Side-chain swaps in a minibinder against a PIN domain protein

The target is a PIN domain-containing protein from Alphaproteobacteria, or possibly one domain of it.

Target sequence: MNPVLLDTHAWVWATFESRRLSPLARAALSTAESVCLSAISFYEITRKAALGQWPEMVDRLGELPALLVEQQGREIALDGVACRLAGTLAWDHRDPFDRIIAAVALTTAMPLVSADPAFDALRGPYPAFTRLW

Starting binder, 68 residues: MTLKQRLLMQVVEDIARIYREGGPAALAEAARRFAYFADVVDEETFRRLSPENQEVFLLFAEAVRRQQ

The predicted pose of the binder on its target:
Amino acid sequence: MNPVLLDTHAWVWATFESRRLSPLARAALSTAESVCLSAISFYEITRKAALGQWPEMVDRLGELPALLVEQQGREIALDGVACRLAGTLAWDHRDPFDRIIAAVALTTAMPLVSADPAFDALRGPYPAFTRLW
Amino acid sequence: MTLKQRLLMQVVEDIARIYREGGPAALAEAARRFAYFADVVDEETFRRLSPENQEVFLLFAEAVRRQQ
């Protein structure tokens, strides 16, 4: 029963559309010691909604931190160590949100719940990294 | 109902779909993949399941025990 970190879409799905989670993701979240979300995910959701890139979230922006609290989840604050690691990851993936989330997973030693197989490339340079999906 | 309870019930629904579609052999495969799950469904969550899903979960838990 270890803590797990969710990427942004996985958390949105767990919160609002949990049937979109894979069976493995649902099982992992249901048994995890705690469900964790990087603070950067709140920024990603709100920024994309403001840009028109995530319109279904526009009416839900005010409730996001409260929803994590209701889930008894943990918000993981960003620090400079994670941000510096994100900038220098041995990973060709350019999405800054994904790079920060990966760095948070590595610095906290948590498996990452994510549907995005792009994260699997991290297992080469970072053998302890795990993606659950 | 909590997030975890909702997700536990949905995992049982996943197992039930696997059993309905593939029968006992598929259930045995699910028992291999999700063996730990037999220990995490508590009595409160079990009682919230439909009668059909309760029966499927009991078959699943038995399949997990047989692998030990």

The site is largely helical and centres on target residues A14 to E33, with Q71 nearby. It offers two positively charged arginines, R19 and R26, beside small residues such as A27, S30 and T31. The binder faces it with its first two helices.

All structures and binding effects described here are computed predictions rather than measurements. Each mutant is made from, and compared with, the current lead, meaning the best design so far.

1. D14E lengthens an acidic side chain in binder helix 1, where D14 rests against target P23 and forms a salt bridge with target R26. Upon this swap, the complex is predicted to form less readily, and the starting design remains the current lead. The mutant cannot be placed reliably on the target. Since the charge is unchanged, the extra methylene may spoil the geometry of the bridge.

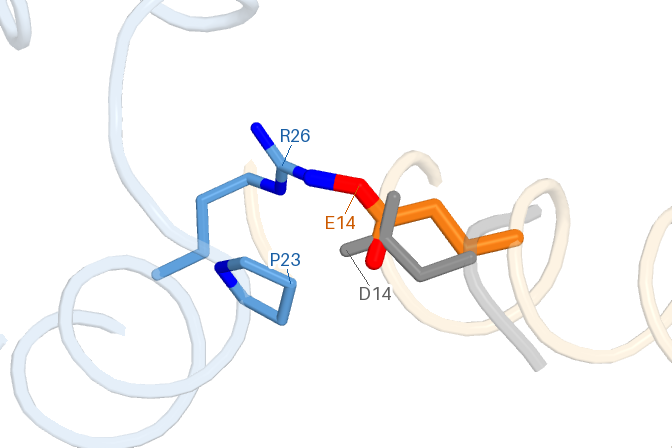
D14E near target P23 and R26, with the old side chain in gray, the new one in orange and target residues in blue. The close-ups each come from a single predicted structure, whose polar contacts are dashed; only those that persist from model to model count as bonds in the text.

2. E13V replaces the binder glutamate that pairs with target R19. In this model, the swap appears to leave the binder worse at binding the target, so E13 stays. The new contacts are uncertain, but valine cannot form a salt bridge, which is the likely cost.

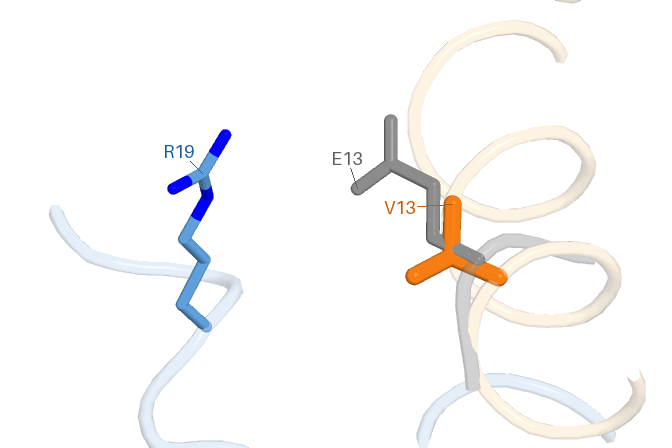
E13V beside target R19.

3. L7A shortens a binder leucine that lies against target R26, L29 and S30. When it is introduced, the predicted complex is much weaker, and the swap is dropped. No dependable arrangement emerges. Alanine's lone methyl probably leaves empty much of the space that leucine fills.

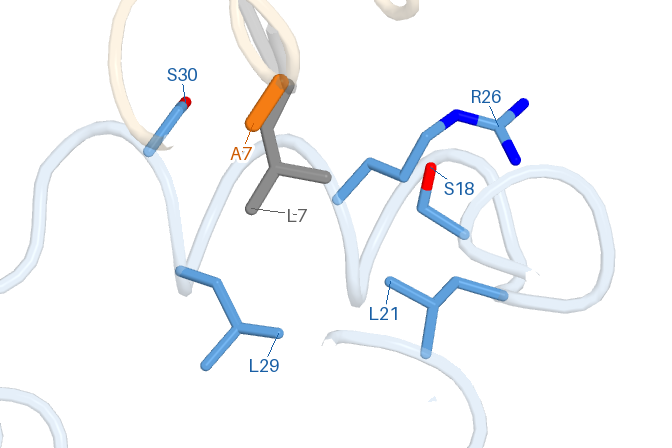
L7A, overlaid on the earlier design's pose, with target S18, L21, R26, L29 and S30.

4. V11L enlarges a binder residue that touches target R26 and A27. Applied to this binder, it yields predicted binding about equal to that of the current lead, which keeps V11. L11 meets target P23 and A27. Elsewhere, binder F34 gains target P23 and binder R17 no longer sits near the like charge of target R26, but binder L7 loses target S30. These changes may roughly cancel.

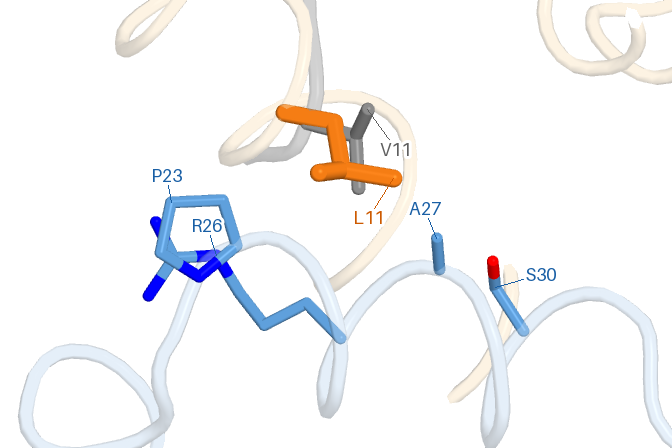
V11L with target P23, R26, A27 and S30.

5. K4V removes a binder lysine that leans on target S30 and hydrogen-bonds to the backbone of target A32. The modelled complex bearing this swap is likely looser than with the current lead, so K4 is kept. The mutant's position is unclear, but valine has neither lysine's reach nor its hydrogen-bond donor, and either loss could matter.

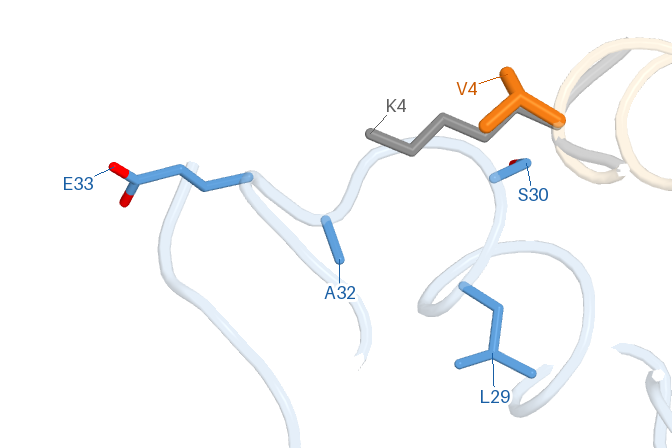
K4V with target L29, S30, A32 and E33.

6. Y36V takes away a ring in binder helix 2 that sits against target T31. Upon this swap, the complex is predicted to form about as readily, and the current lead is unchanged. V36 only grazes target T31, while binder F34 picks up target P23. The ring seems dispensable here, or the new contact compensates.

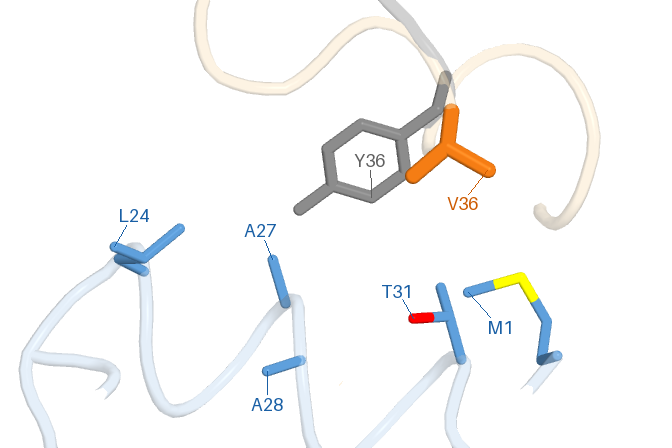
Y36V with target M1, L24, A27, A28 and T31.

7. V11Q puts a polar amide where the binder's valine meets target R26 and A27. In this model, the mutant appears worse at binding, and it is set aside without a trustworthy bound structure. Because leucine is tolerated, polarity is a likelier problem than size: an amide is costly to bury without hydrogen-bond partners.

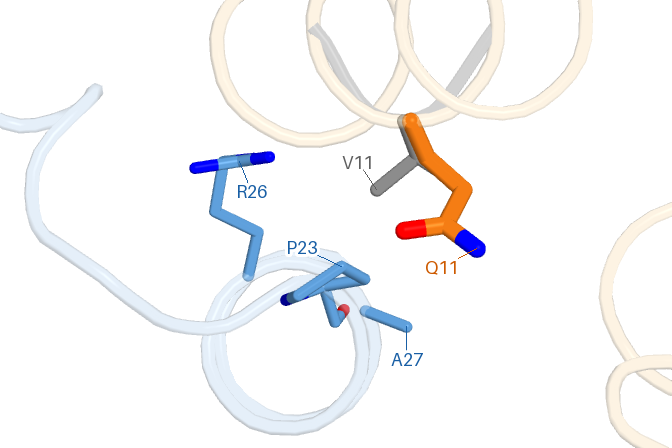
V11Q, overlaid on the earlier design's pose, with target P23, R26 and A27.

8. Q10W replaces a binder glutamine that hydrogen-bonds to target S18 and lies against target R19 and R26. With tryptophan introduced, the computed complex is weaker, so Q10 stays. The contacts cannot be read with confidence. The rigid ring may crowd the arginines and fail to reproduce the hydrogen bond.

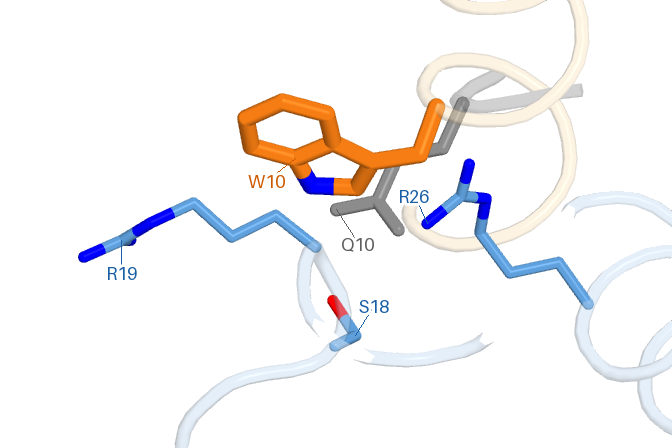
Q10W with target S18, R19 and R26.

9. L7T places threonine where the binder's leucine contacts target R26, L29 and S30. This swap is predicted to yield a much looser binder and is not kept. As with alanine, the placement is unreliable. Both replacements are shorter than leucine, which suggests that this position needs nonpolar bulk and reach.

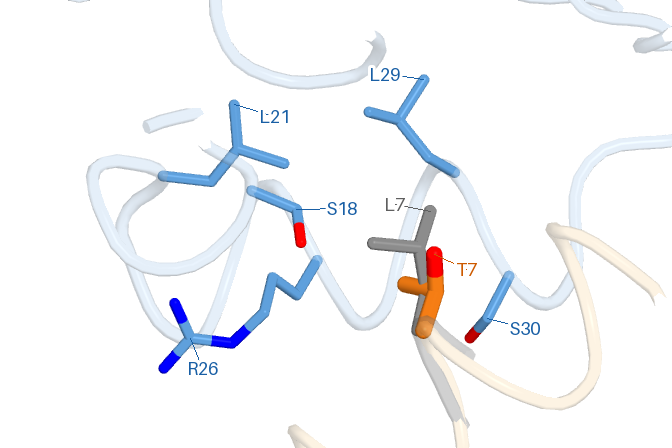
L7T, overlaid on the earlier design's pose, with target S18, L21, R26, L29 and S30.

10. V40H changes a valine in binder helix 2 that touches target T31. The modelled complex bearing it is likely far tighter, and this mutant becomes the current lead. H40 touches the same threonine, so the contacts alone do not explain the gain. A flat, polar ring may simply suit that partly polar surface better.

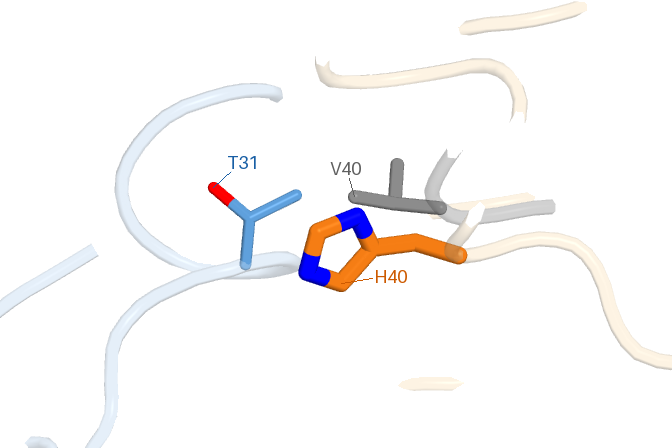
V40H beside target T31.

11. D14R reverses the charge of the binder aspartate that touches target P23 and pairs with target R26. Upon this swap, the complex is predicted to form far less readily, and the V40H design remains the current lead. There is no reliable structure to inspect, but the swap probably turns attraction to target R26 into repulsion.

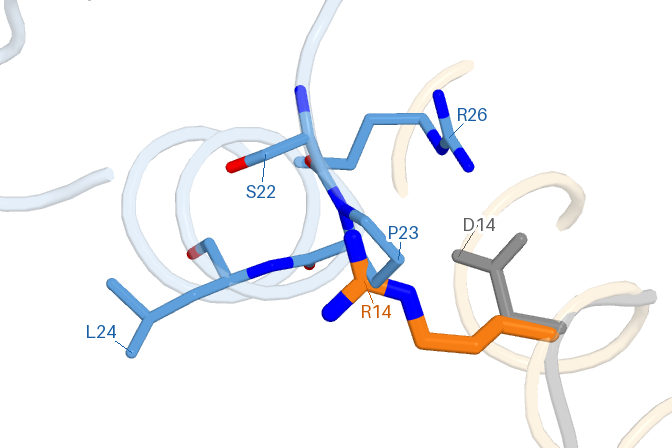
D14R, overlaid on the earlier design's pose, with target S22, P23, L24 and R26.

12. L3F exchanges a binder leucine lying against target Q71 for an aromatic residue. In this model, it appears to leave the binder better at binding, making L3F+V40H the current lead. F3 retains target Q71 and also reaches target A14. The broader ring plausibly buries more surface.

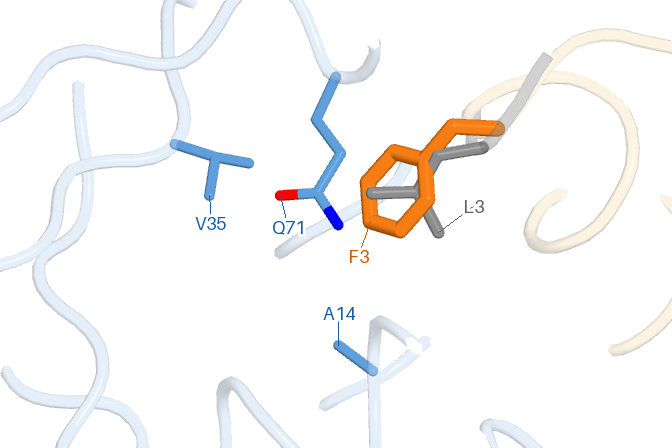
L3F with target A14, V35 and Q71.

13. D14A strips the carboxylate from the binder residue that contacts target P23 and R26. When it is introduced, the predicted complex is weaker, and D14 is retained. The alanine still touches target P23 but makes no salt bridge, pointing to the charge pair as aspartate's main contribution.

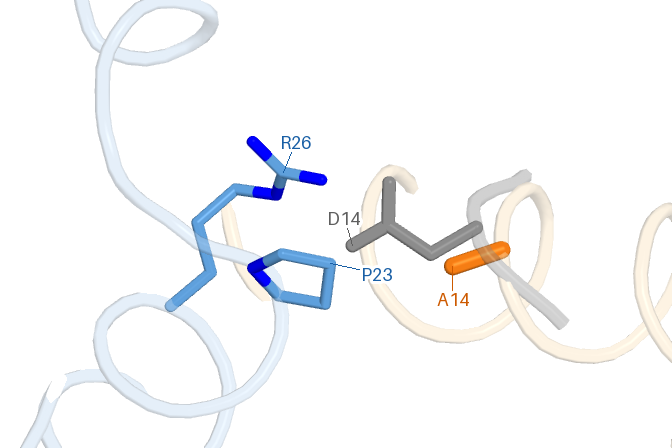
D14A with target P23 and R26.

14. F37V shrinks a residue in binder helix 2 that only brushes target S30 and T31. Applied to this binder, it yields far tighter predicted binding, and L3F+F37V+V40H becomes the current lead. V37 has only marginal contact with target A27 and T31, but neighbouring binder Y36 now rests on target A27. Removing bulk may let the helix settle more comfortably against the target.

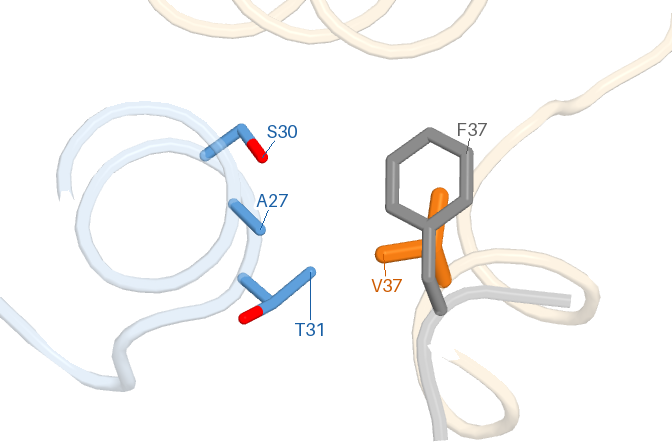
F37V with target A27, S30 and T31.

15. D14E is now made in the updated binder, where D14 still meets target P23 and bridges to target R26. The modelled complex is likely looser than with the current lead, so aspartate stays. E14 keeps target P23 but loses the salt bridge. New hydrogen bonds, from binder Q10 to target R26 and from binder H40 to the backbone of target T31, apparently do not make up for it. This supports the idea that length matters alongside charge.

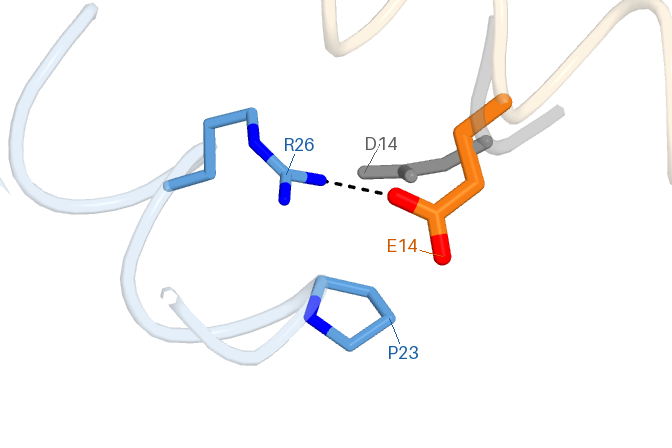
D14E with target P23 and R26.

16. V37Y puts a ring where the binder's valine skims target A27 and T31. Upon this swap, the complex is predicted to form far less readily, and V37 is kept. Y37 packs against both target residues, but binder F34 loses target L24 and binder Y36 loses target A27. Like phenylalanine, tyrosine may act as a wedge, making its own contacts at its neighbours' expense.

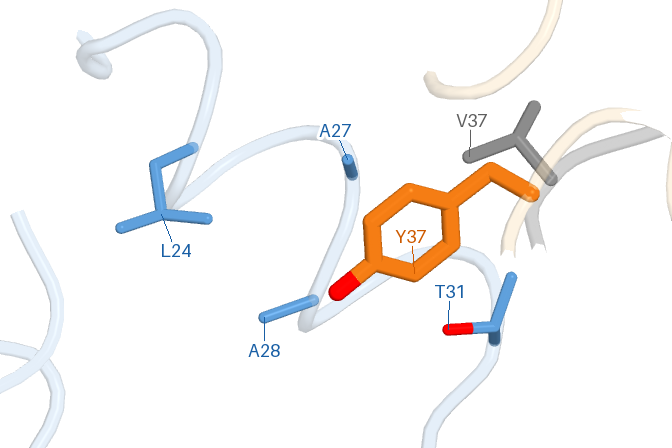
V37Y with target L24, A27, A28 and T31.

The best design in the series is L3F+F37V+V40H. It is predicted to bind far better than the start, and its interface is modelled with confidence.

Final sequence: MTFKQRLLMQVVEDIARIYREGGPAALAEAARRFAYVADHVDEETFRRLSPENQEVFLLFAEAVRRQQ

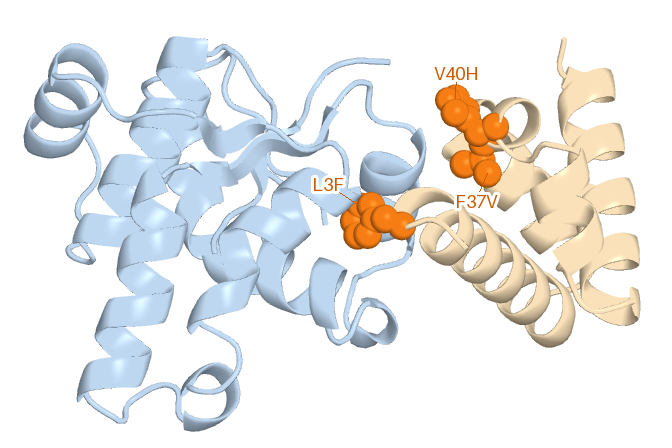
The whole final complex, with the target in pale blue, the binder in pale orange and the side chains of L3F+F37V+V40H as orange spheres.

On binder helix 1, the predictions favor nonpolar packing flanked by well-matched polar groups. That means leucine at 7 against target L29 and S30, valine or leucine at 11, and phenylalanine at 3 spanning target A14 and Q71. They also favor an acid for each target arginine, with glutamate at 13 for R19 and specifically aspartate at 14 for R26, plus the hydrogen bonds of binder K4 and Q10. On helix 2, they favor histidine at 40 against target T31 and a compact valine at 37, which seems to leave room for binder F34 and Y36 to meet the target.

The binder changes they disfavor most are a short side chain at 7, a positive charge at 14 and an aromatic ring at 37. They also argue against valine at 4 or 13, tryptophan at 10, glutamine at 11, and glutamate or alanine at 14.